# Supplementary Note: Substitution Series for an Antibody Fv Modelled against TnpV Protein

Target, TnpV protein from Eubacteriales: MRLSYGYRPLRRDYLREYKPGLWMVLVNSGKLADHLKGIERMAEQRVDTLLPQLMKAAGVTEELKARDQMAWVGLVNYCWARADEIILADLVYA

Starting design, heavy and light variable domains, each numbered sequentially along its chain: VH: QVQLQQSGSEMARPGASVKLPCKASGDLFLSVKNHWVKQRHGHGPEWIGNINLLRGMANYAEKFKNKVTLTVDRSSRTVYMHLSRLTSEDSAVYYCTRNLLGVGLAYWGQGTSLTVSS VL: DILMTQTPLSLPVSLGDQASISCRSSQNLHNPFFGNSLEWYLQRPGQSPKLLIYKASNRASGVPDRFSGSGSGTDFTLKISRVEAEDLGIYYCFQSDGIDNTFGGGTKLEIK

The structures and binding effects reported here, plausible as they may be, are computed predictions, not measurements.

## Light Gly98Ile

Gly98 sat in CDR-L3 of the light chain and met the target only marginally, at Tyr78. The substitution put a branched, apolar side chain where there had been none.

With light Gly98Ile, the predicted association of the binder with the target deteriorated, and the starting design remained the working design. Ile98 still only grazed Tyr78, while heavy Asn59 lost its hydrogen bond to the backbone of target Gly74. The added bulk probably brought a cost without a useful new contact.

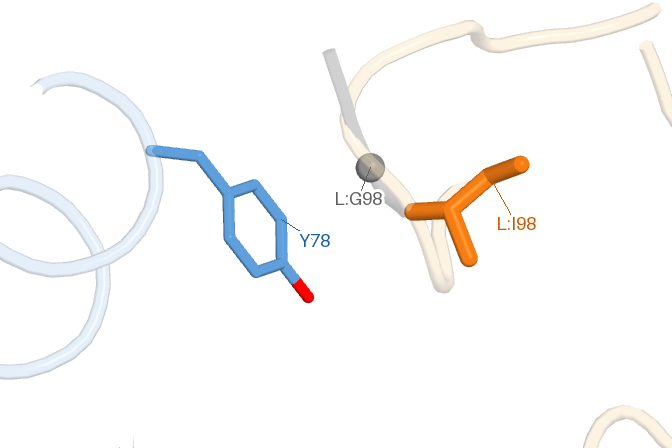
Close-up of light Gly98Ile near target Tyr78, with the old side chain in gray, the new one in orange and the target's residues in blue. Throughout, dashed lines are the polar contacts of just the one model drawn; the text counts only contacts that most of the models share.

## Light Ile99Pro

Ile99, the next residue in CDR-L3, packed against target Gly74, Leu75 and Tyr78. Proline is also apolar, but smaller and more rigid.

If light Ile99Pro was made, binding was predicted to be better, so Pro99 was carried into the working design. It kept all three packing contacts. Light Ser37 gained a hydrogen bond to target Arg82, whereas light Asp97 lost its salt bridge to that arginine and its hydrogen bond to Tyr78. These mixed changes do not clearly explain the gain.

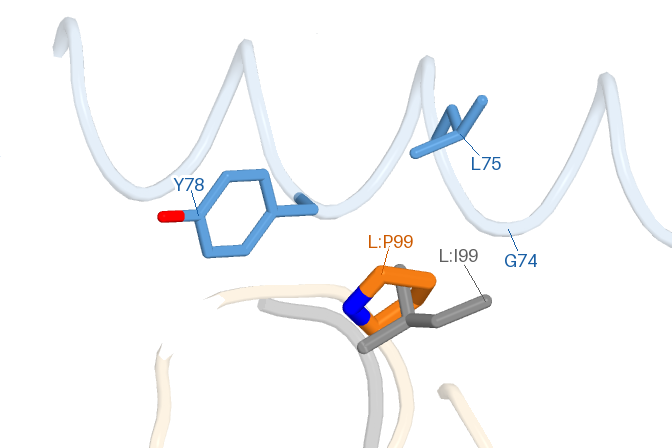
Close-up of light Ile99Pro with target Gly74, Leu75 and Tyr78.

## Heavy Phe29Tyr + heavy Leu101Gln + light Gly98Lys

Heavy Phe29, in CDR-H1, packed on target Tyr14, Tyr18 and Tyr93, and its backbone hydrogen-bonded to Tyr93. Heavy Leu101, in CDR-H3, packed on Glu85, Ala89 and Tyr93. Light Gly98 still made only marginal contact with Tyr78.

Introducing these three substitutions together was predicted to lower binding, and none was kept. Tyr29 held its packing but lost the backbone hydrogen bond, Gln101 retained only Glu85, and Lys98 gained nothing substantial. Polar glutamine was probably a poor match for the apolar part of Leu101's surroundings, though the variant does not separate the three effects.

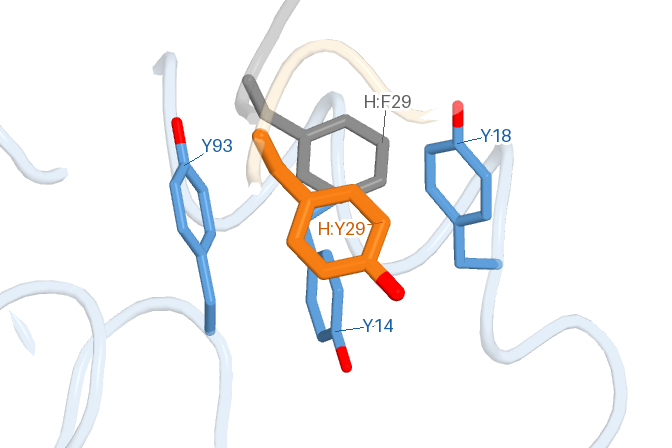
Close-up of heavy Phe29Tyr with target Tyr14, Tyr18 and Tyr93.

## Heavy Met57Leu + light Phe34Gly + light Pro99Glu

Heavy Met57, in CDR-H2, packed on target Asn77 and Trp80. Light Phe34, in CDR-L1, covered Leu54, Arg82 and Ile86. Light Pro99 packed on Gly74, Leu75 and Tyr78.

Here is what the combination did to this binder in the model: it lowered affinity by a large margin, and the working design stood. The binder's placement shifted. Leu57 lost Trp80, Gly34 retained only a slight contact with Arg82, and Glu99 lost Tyr78 while hydrogen-bonding to the backbone of Leu75. Loss of the large aromatic surface at position 34 is a likely contributor, but the shares cannot be divided.

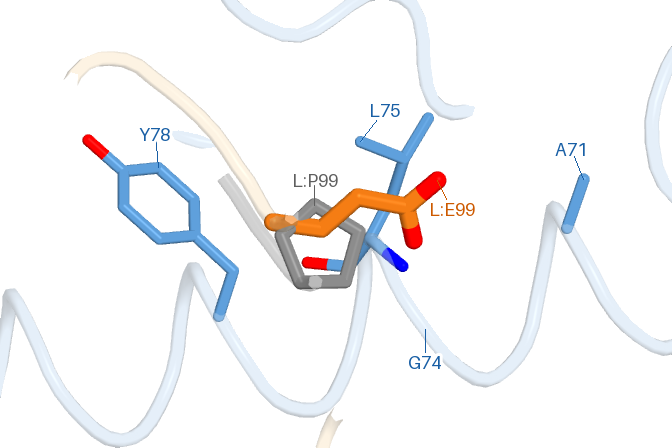
Close-up of light Pro99Glu with target Ala71, Gly74, Leu75 and Tyr78.

## Heavy Arg55Ile

Arg55, in CDR-H2 of the heavy chain, packed on target Leu3, Trp80 and Asp84 and formed a salt bridge with Asp84. Isoleucine offered an apolar side chain with no charge.

As for heavy Arg55Ile, the binder ended up with much worse predicted binding, and arginine was retained. Ile55 kept only Leu3, and the modelled binder moved on the target. The likely reason is that an uncharged side chain could not replace the ionic partner of Asp84.

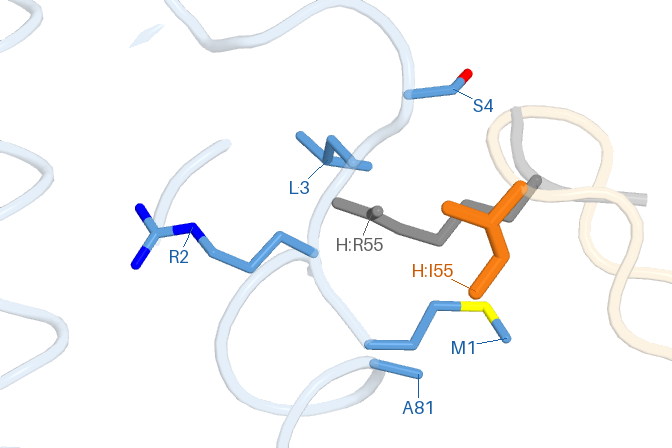
Close-up of heavy Arg55Ile, with the old binder laid onto the new pose, showing target Met1, Arg2, Leu3, Ser4 and Ala81.

## Heavy Arg55Ser

The same arginine, with the same contacts to Leu3, Trp80 and Asp84, was next exchanged for serine, which is small, polar and uncharged.

Entry heavy Arg55Ser — predicted effect: strongly unfavorable for binding. The working design was unchanged. Ser55 made no lasting contact with the target, the placement shifted again, and heavy Asp27 lost its hydrogen bond to Tyr18. Serine probably lacked both the reach and the charge needed here.

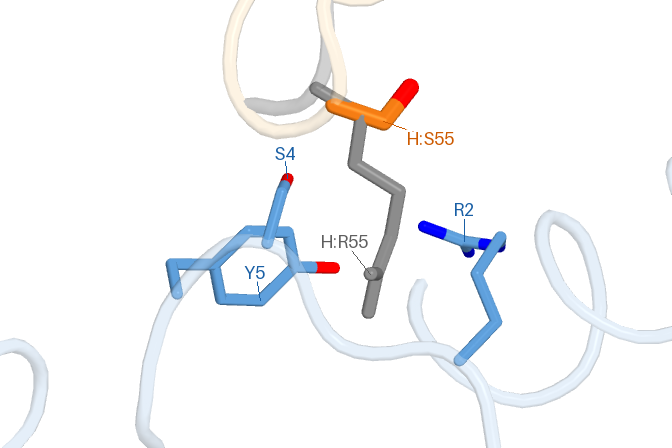
Close-up of heavy Arg55Ser, with the old binder laid onto the new pose, showing target Arg2, Ser4 and Tyr5.

## Heavy Val32Leu

Val32, in CDR-H1 of the heavy chain, packed on target Ala81, Asp84 and Glu85. Leucine kept the apolar character and added a little length.

With heavy Val32Leu, the predicted association with the target held at about the same level, and valine stayed in place. Leu32 touched the same three residues. Nearby, heavy Lys33 lost its packing on Ala81, and heavy Leu54 exchanged Leu10 for Tyr7. The near-equivalence probably reflects the similar chemistry of the two side chains.

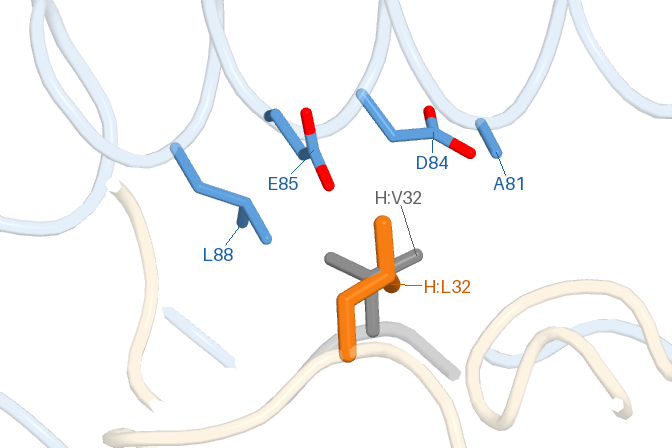
Close-up of heavy Val32Leu with target Ala81, Asp84, Glu85 and Leu88.

## Heavy Phe29Leu

Phe29 still packed on target Tyr14, Tyr18 and Tyr93, with its backbone bonded to Tyr93. Leucine removed the aromatic ring but remained apolar.

If heavy Phe29Leu was made, binding was predicted to be comparable, and phenylalanine was kept. Leu29 preserved the backbone hydrogen bond and the packing on Tyr14 and Tyr93, trading Tyr18 for Asp13. An aromatic ring therefore does not appear essential at this position.

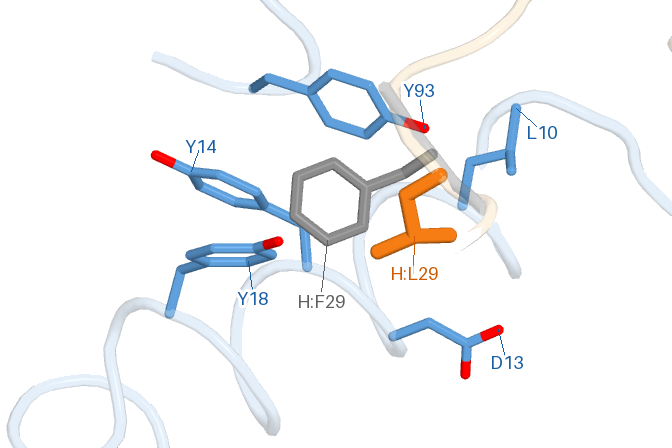
Close-up of heavy Phe29Leu with target Leu10, Asp13, Tyr14, Tyr18 and Tyr93.

## Heavy Arg55Trp + heavy Gly56Trp + light Ser37Tyr

Two adjacent CDR-H2 residues and one in CDR-L1 were enlarged. Arg55 held its salt bridge to target Asp84, Gly56 had no lasting target contact, and light Ser37 hydrogen-bonded to Arg82.

Introducing the three substitutions was predicted to lower binding sharply, and all were dropped. The model did not settle on a trustworthy placement, so no new contacts can be described. Three bulky aromatic groups may have been too much to accommodate, but this variant cannot show which mattered most.

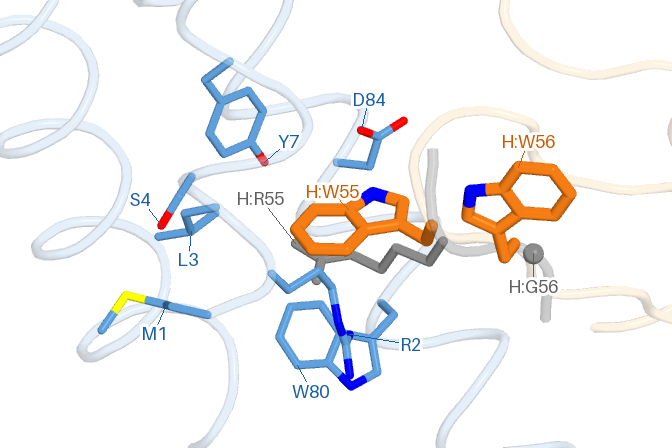
Close-up of heavy Arg55Trp and heavy Gly56Trp with target Met1, Arg2, Leu3, Ser4, Tyr7, Trp80 and Asp84.

## Light Asn31His

Asn31, in CDR-L1 of the light chain, lay at the margin of the interface, with only a slight contact to target Tyr78. Histidine brought a larger, aromatic side chain.

Here is what light Asn31His did to this binder by prediction: it kept affinity essentially unchanged. Asparagine was retained. His31 made the same slight contact with Tyr78, which probably explains why the exchange mattered so little.

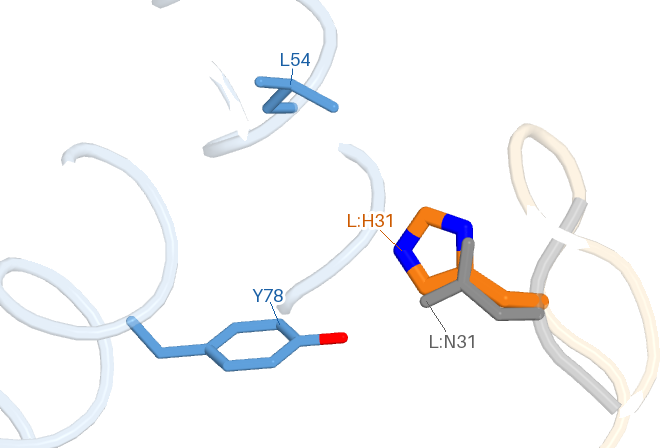
Close-up of light Asn31His with target Leu54 and Tyr78.

## Heavy Arg55Trp

This variant tested tryptophan at heavy position 55 alone. The arginine it replaced packed on target Leu3, Trp80 and Asp84 and paired ionically with Asp84.

As for heavy Arg55Trp, the binder ended up with far worse predicted binding, and Arg55 was again retained. Trp55 packed on Arg2 and Asp84 and hydrogen-bonded to Asp84, but contact with Leu3 and Trp80 disappeared. A hydrogen bond probably did not make up for the lost positive charge. This single substitution was enough for a large predicted loss.

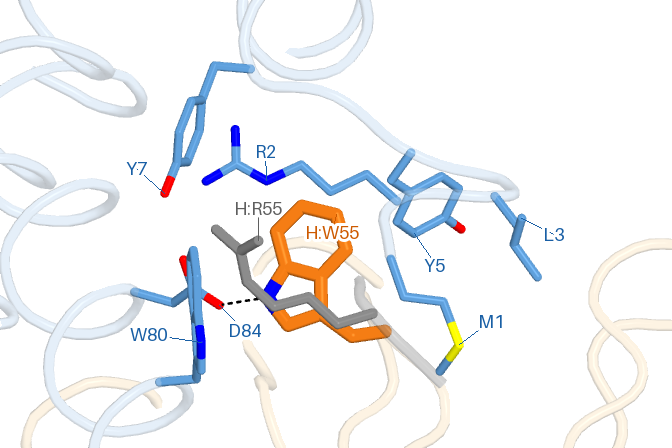
Close-up of heavy Arg55Trp with target Met1, Arg2, Leu3, Tyr5, Tyr7, Trp80 and Asp84.

## Heavy Phe29Val + heavy Val32Leu + heavy Lys33Leu

All three positions lie in CDR-H1. Phe29 packed on target Tyr14, Tyr18 and Tyr93, and Val32 on Ala81, Asp84 and Glu85. Lys33 packed on Ala81 and formed a salt bridge with Glu85, but its positive charge also lay close to that of Arg82.

Entry heavy Phe29Val + Val32Leu + Lys33Leu — predicted effect: favorable for binding. All three substitutions joined light Pro99 in the working design. Val29 made no lasting contact, yet neighboring Leu28 now packed on Asp13, and its backbone hydrogen-bonded to Glu17 and Tyr18. Leu32 added Leu88, and Leu33 kept Ala81. Removing the repulsion between Lys33 and Arg82 may have helped, but the gain belongs to the set; Val32Leu alone had been neutral.

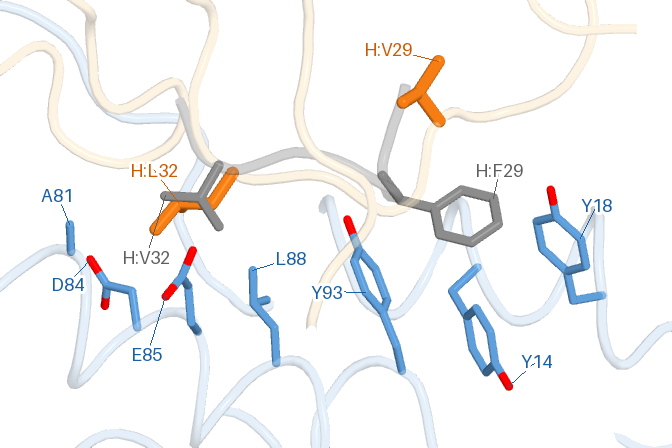
Close-up of heavy Val32Leu and heavy Phe29Val with target Tyr14, Tyr18, Ala81, Asp84, Glu85, Leu88 and Tyr93.

## Heavy Leu101Thr

In the updated working design, heavy Leu101 in CDR-H3 packed on target Glu85, Leu88 and Tyr93. Threonine is smaller and more polar.

With heavy Leu101Thr, the predicted association with the target deteriorated, and leucine was kept. Thr101 retained only Glu85. The loss of apolar contact with Leu88 and Tyr93 is the likely reason.

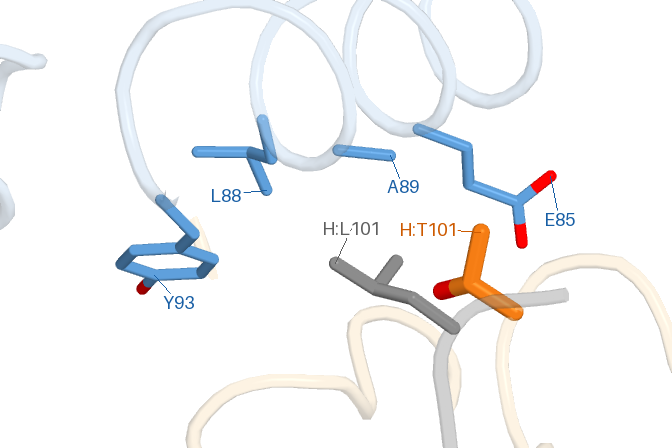
Close-up of heavy Leu101Thr with target Glu85, Leu88, Ala89 and Tyr93.

## Heavy Leu28Ala + heavy Leu32Val + light Pro99Ile

Heavy Leu28 packed on target Asp13, Tyr14 and Tyr18, with backbone hydrogen bonds to Glu17 and Tyr18. Heavy Leu32 packed on Ala81, Asp84, Glu85 and Leu88, and light Pro99 on Gly74, Leu75 and Tyr78. The last two substitutions restored starting residues.

If these changes were made, binding was predicted to be much poorer, and the working design was left intact. Ala28 lost every lasting contact, Val32 lost Ala81, and Ile99 kept only Leu75. Alanine was probably too small to fill the place of Leu28, although the three contributions remain unseparated.

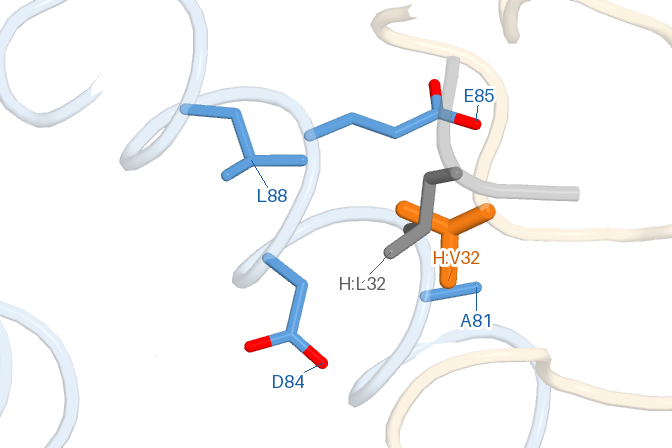
Close-up of heavy Leu32Val with target Ala81, Asp84, Glu85 and Leu88.

## Heavy Arg55Thr + heavy Leu101Arg + light Ser37Ile

Heavy Arg55 now hydrogen-bonded to target Tyr7, packed on Trp80 and Asp84, and kept its salt bridge to Asp84. Heavy Leu101 packed on Glu85, Leu88 and Tyr93, and light Ser37 hydrogen-bonded to Arg82.

Introducing the trio was predicted to lower binding by a large margin, and none was adopted. Thr55 made no lasting contact, Arg101 packed only on Ala89, and Ile37 packed on Arg82 without the hydrogen bond. Loss of the charge pairing at Asp84 is a likely factor, consistent with the single substitutions of Arg55.

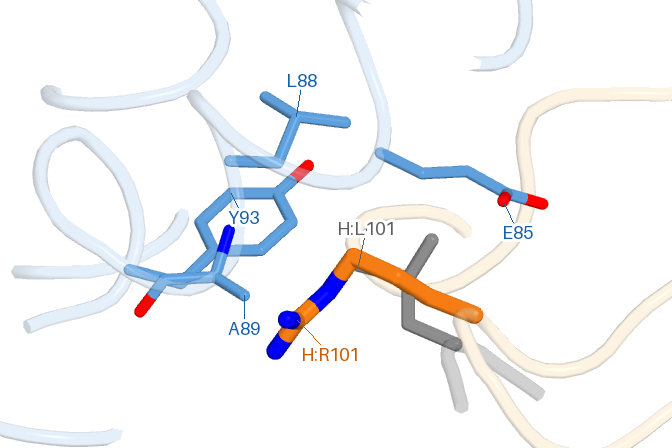
Close-up of heavy Leu101Arg with target Glu85, Leu88, Ala89 and Tyr93.

## Light Phe34Met + light Gly98Phe + light Pro99Phe

Light Phe34 packed on target Leu54, Arg82 and Ile86; Gly98 only brushed Tyr78; and Pro99 packed on Gly74, Leu75 and Tyr78.

Here is what the combination did to the modelled binder: it lowered affinity, and the earlier residues stayed. Met34 exchanged Leu54 for Glu85, Phe98 made slight contacts with Tyr78 and Arg82, and Phe99 kept all of proline's contacts. Across the interface, heavy Leu28 lost its backbone hydrogen bonds to Glu17 and Tyr18. The contacts do not reveal which substitution was responsible.

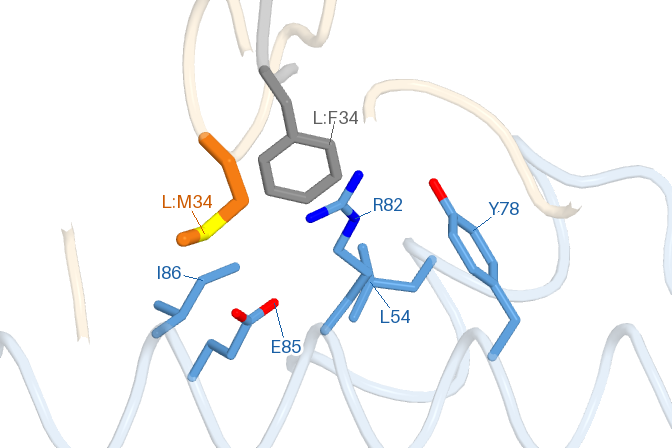
Close-up of light Phe34Met with target Leu54, Tyr78, Arg82, Glu85 and Ile86.

## Light Asp97Asn

In the working design, light Asp97 in CDR-L3 made only a slight contact with target Tyr78. Asparagine is similar in size but carries no charge.

As for light Asp97Asn, the binder ended up binding about as well as before, by prediction, and aspartate was kept. Asn97 made the same slight contact, so the negative charge probably contributed little here.

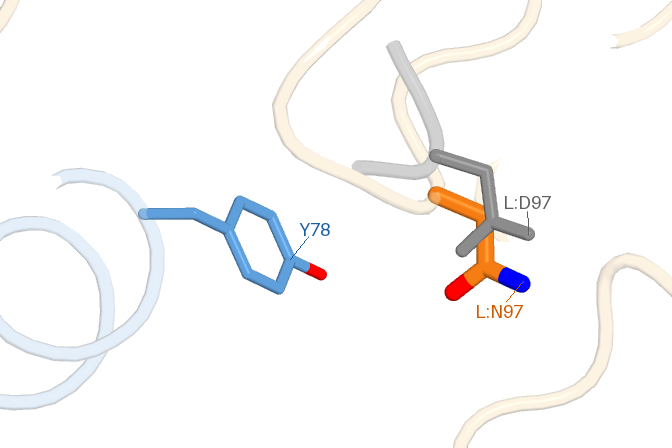
Close-up of light Asp97Asn with target Tyr78.

## Final design

The best design carried heavy Phe29Val, Val32Leu and Lys33Leu together with light Ile99Pro. Its binding was predicted to be far better than that of the starting design.

Final design, heavy and light variable domains: VH: QVQLQQSGSEMARPGASVKLPCKASGDLVLSLLNHWVKQRHGHGPEWIGNINLLRGMANYAEKFKNKVTLTVDRSSRTVYMHLSRLTSEDSAVYYCTRNLLGVGLAYWGQGTSLTVSS VL: DILMTQTPLSLPVSLGDQASISCRSSQNLHNPFFGNSLEWYLQRPGQSPKLLIYKASNRASGVPDRFSGSGSGTDFTLKISRVEAEDLGIYYCFQSDGPDNTFGGGTKLEIK

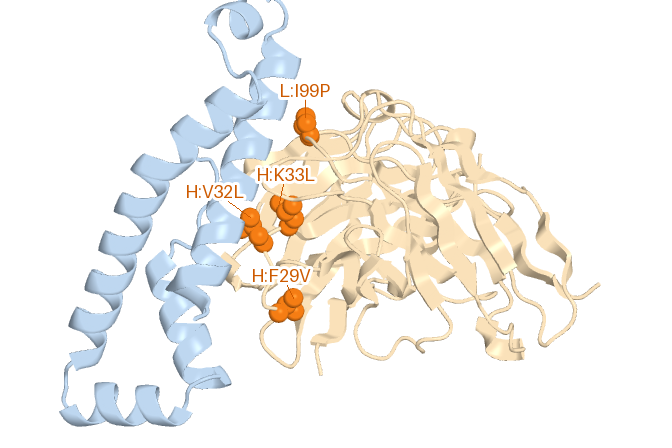
The whole final complex, with the target in pale blue, the binder in pale orange and the side chains that differ from the start shown as orange spheres.

## What this target wants from a binder

The clearest preference in the predictions is for arginine at heavy position 55, facing target Asp84. Isoleucine, serine and tryptophan each brought a large predicted loss on their own, and threonine did so in company. A long, positively charged side chain is favored; uncharged replacements are best avoided.

Heavy position 101 favors apolar leucine beside target Leu88 and Tyr93. Threonine alone weakened predicted binding, while glutamine and arginine appeared only in unfavorable combinations.

In CDR-H1, the predictions favor apolar side chains. Leucine at position 28 reaches Asp13, Tyr14 and Tyr18, and leucine at 32 lies along Ala81, Asp84, Glu85 and Leu88, though valine at 32 did about as well in the earlier background. Position 29 tolerated leucine, and valine there and leucine at 33 were favorable only as part of a set.

On the light chain, proline at 99 is favored over isoleucine beside Gly74, Leu75 and Tyr78; glutamate and phenylalanine were tried only in losing combinations. Glycine is favored at 98, where isoleucine alone was unfavorable. Phenylalanine at 34 remains the safer choice, although its replacements were never isolated. Positions 31 and 97, at the edge of the contact, tolerated the changes tried and offer little predicted leverage.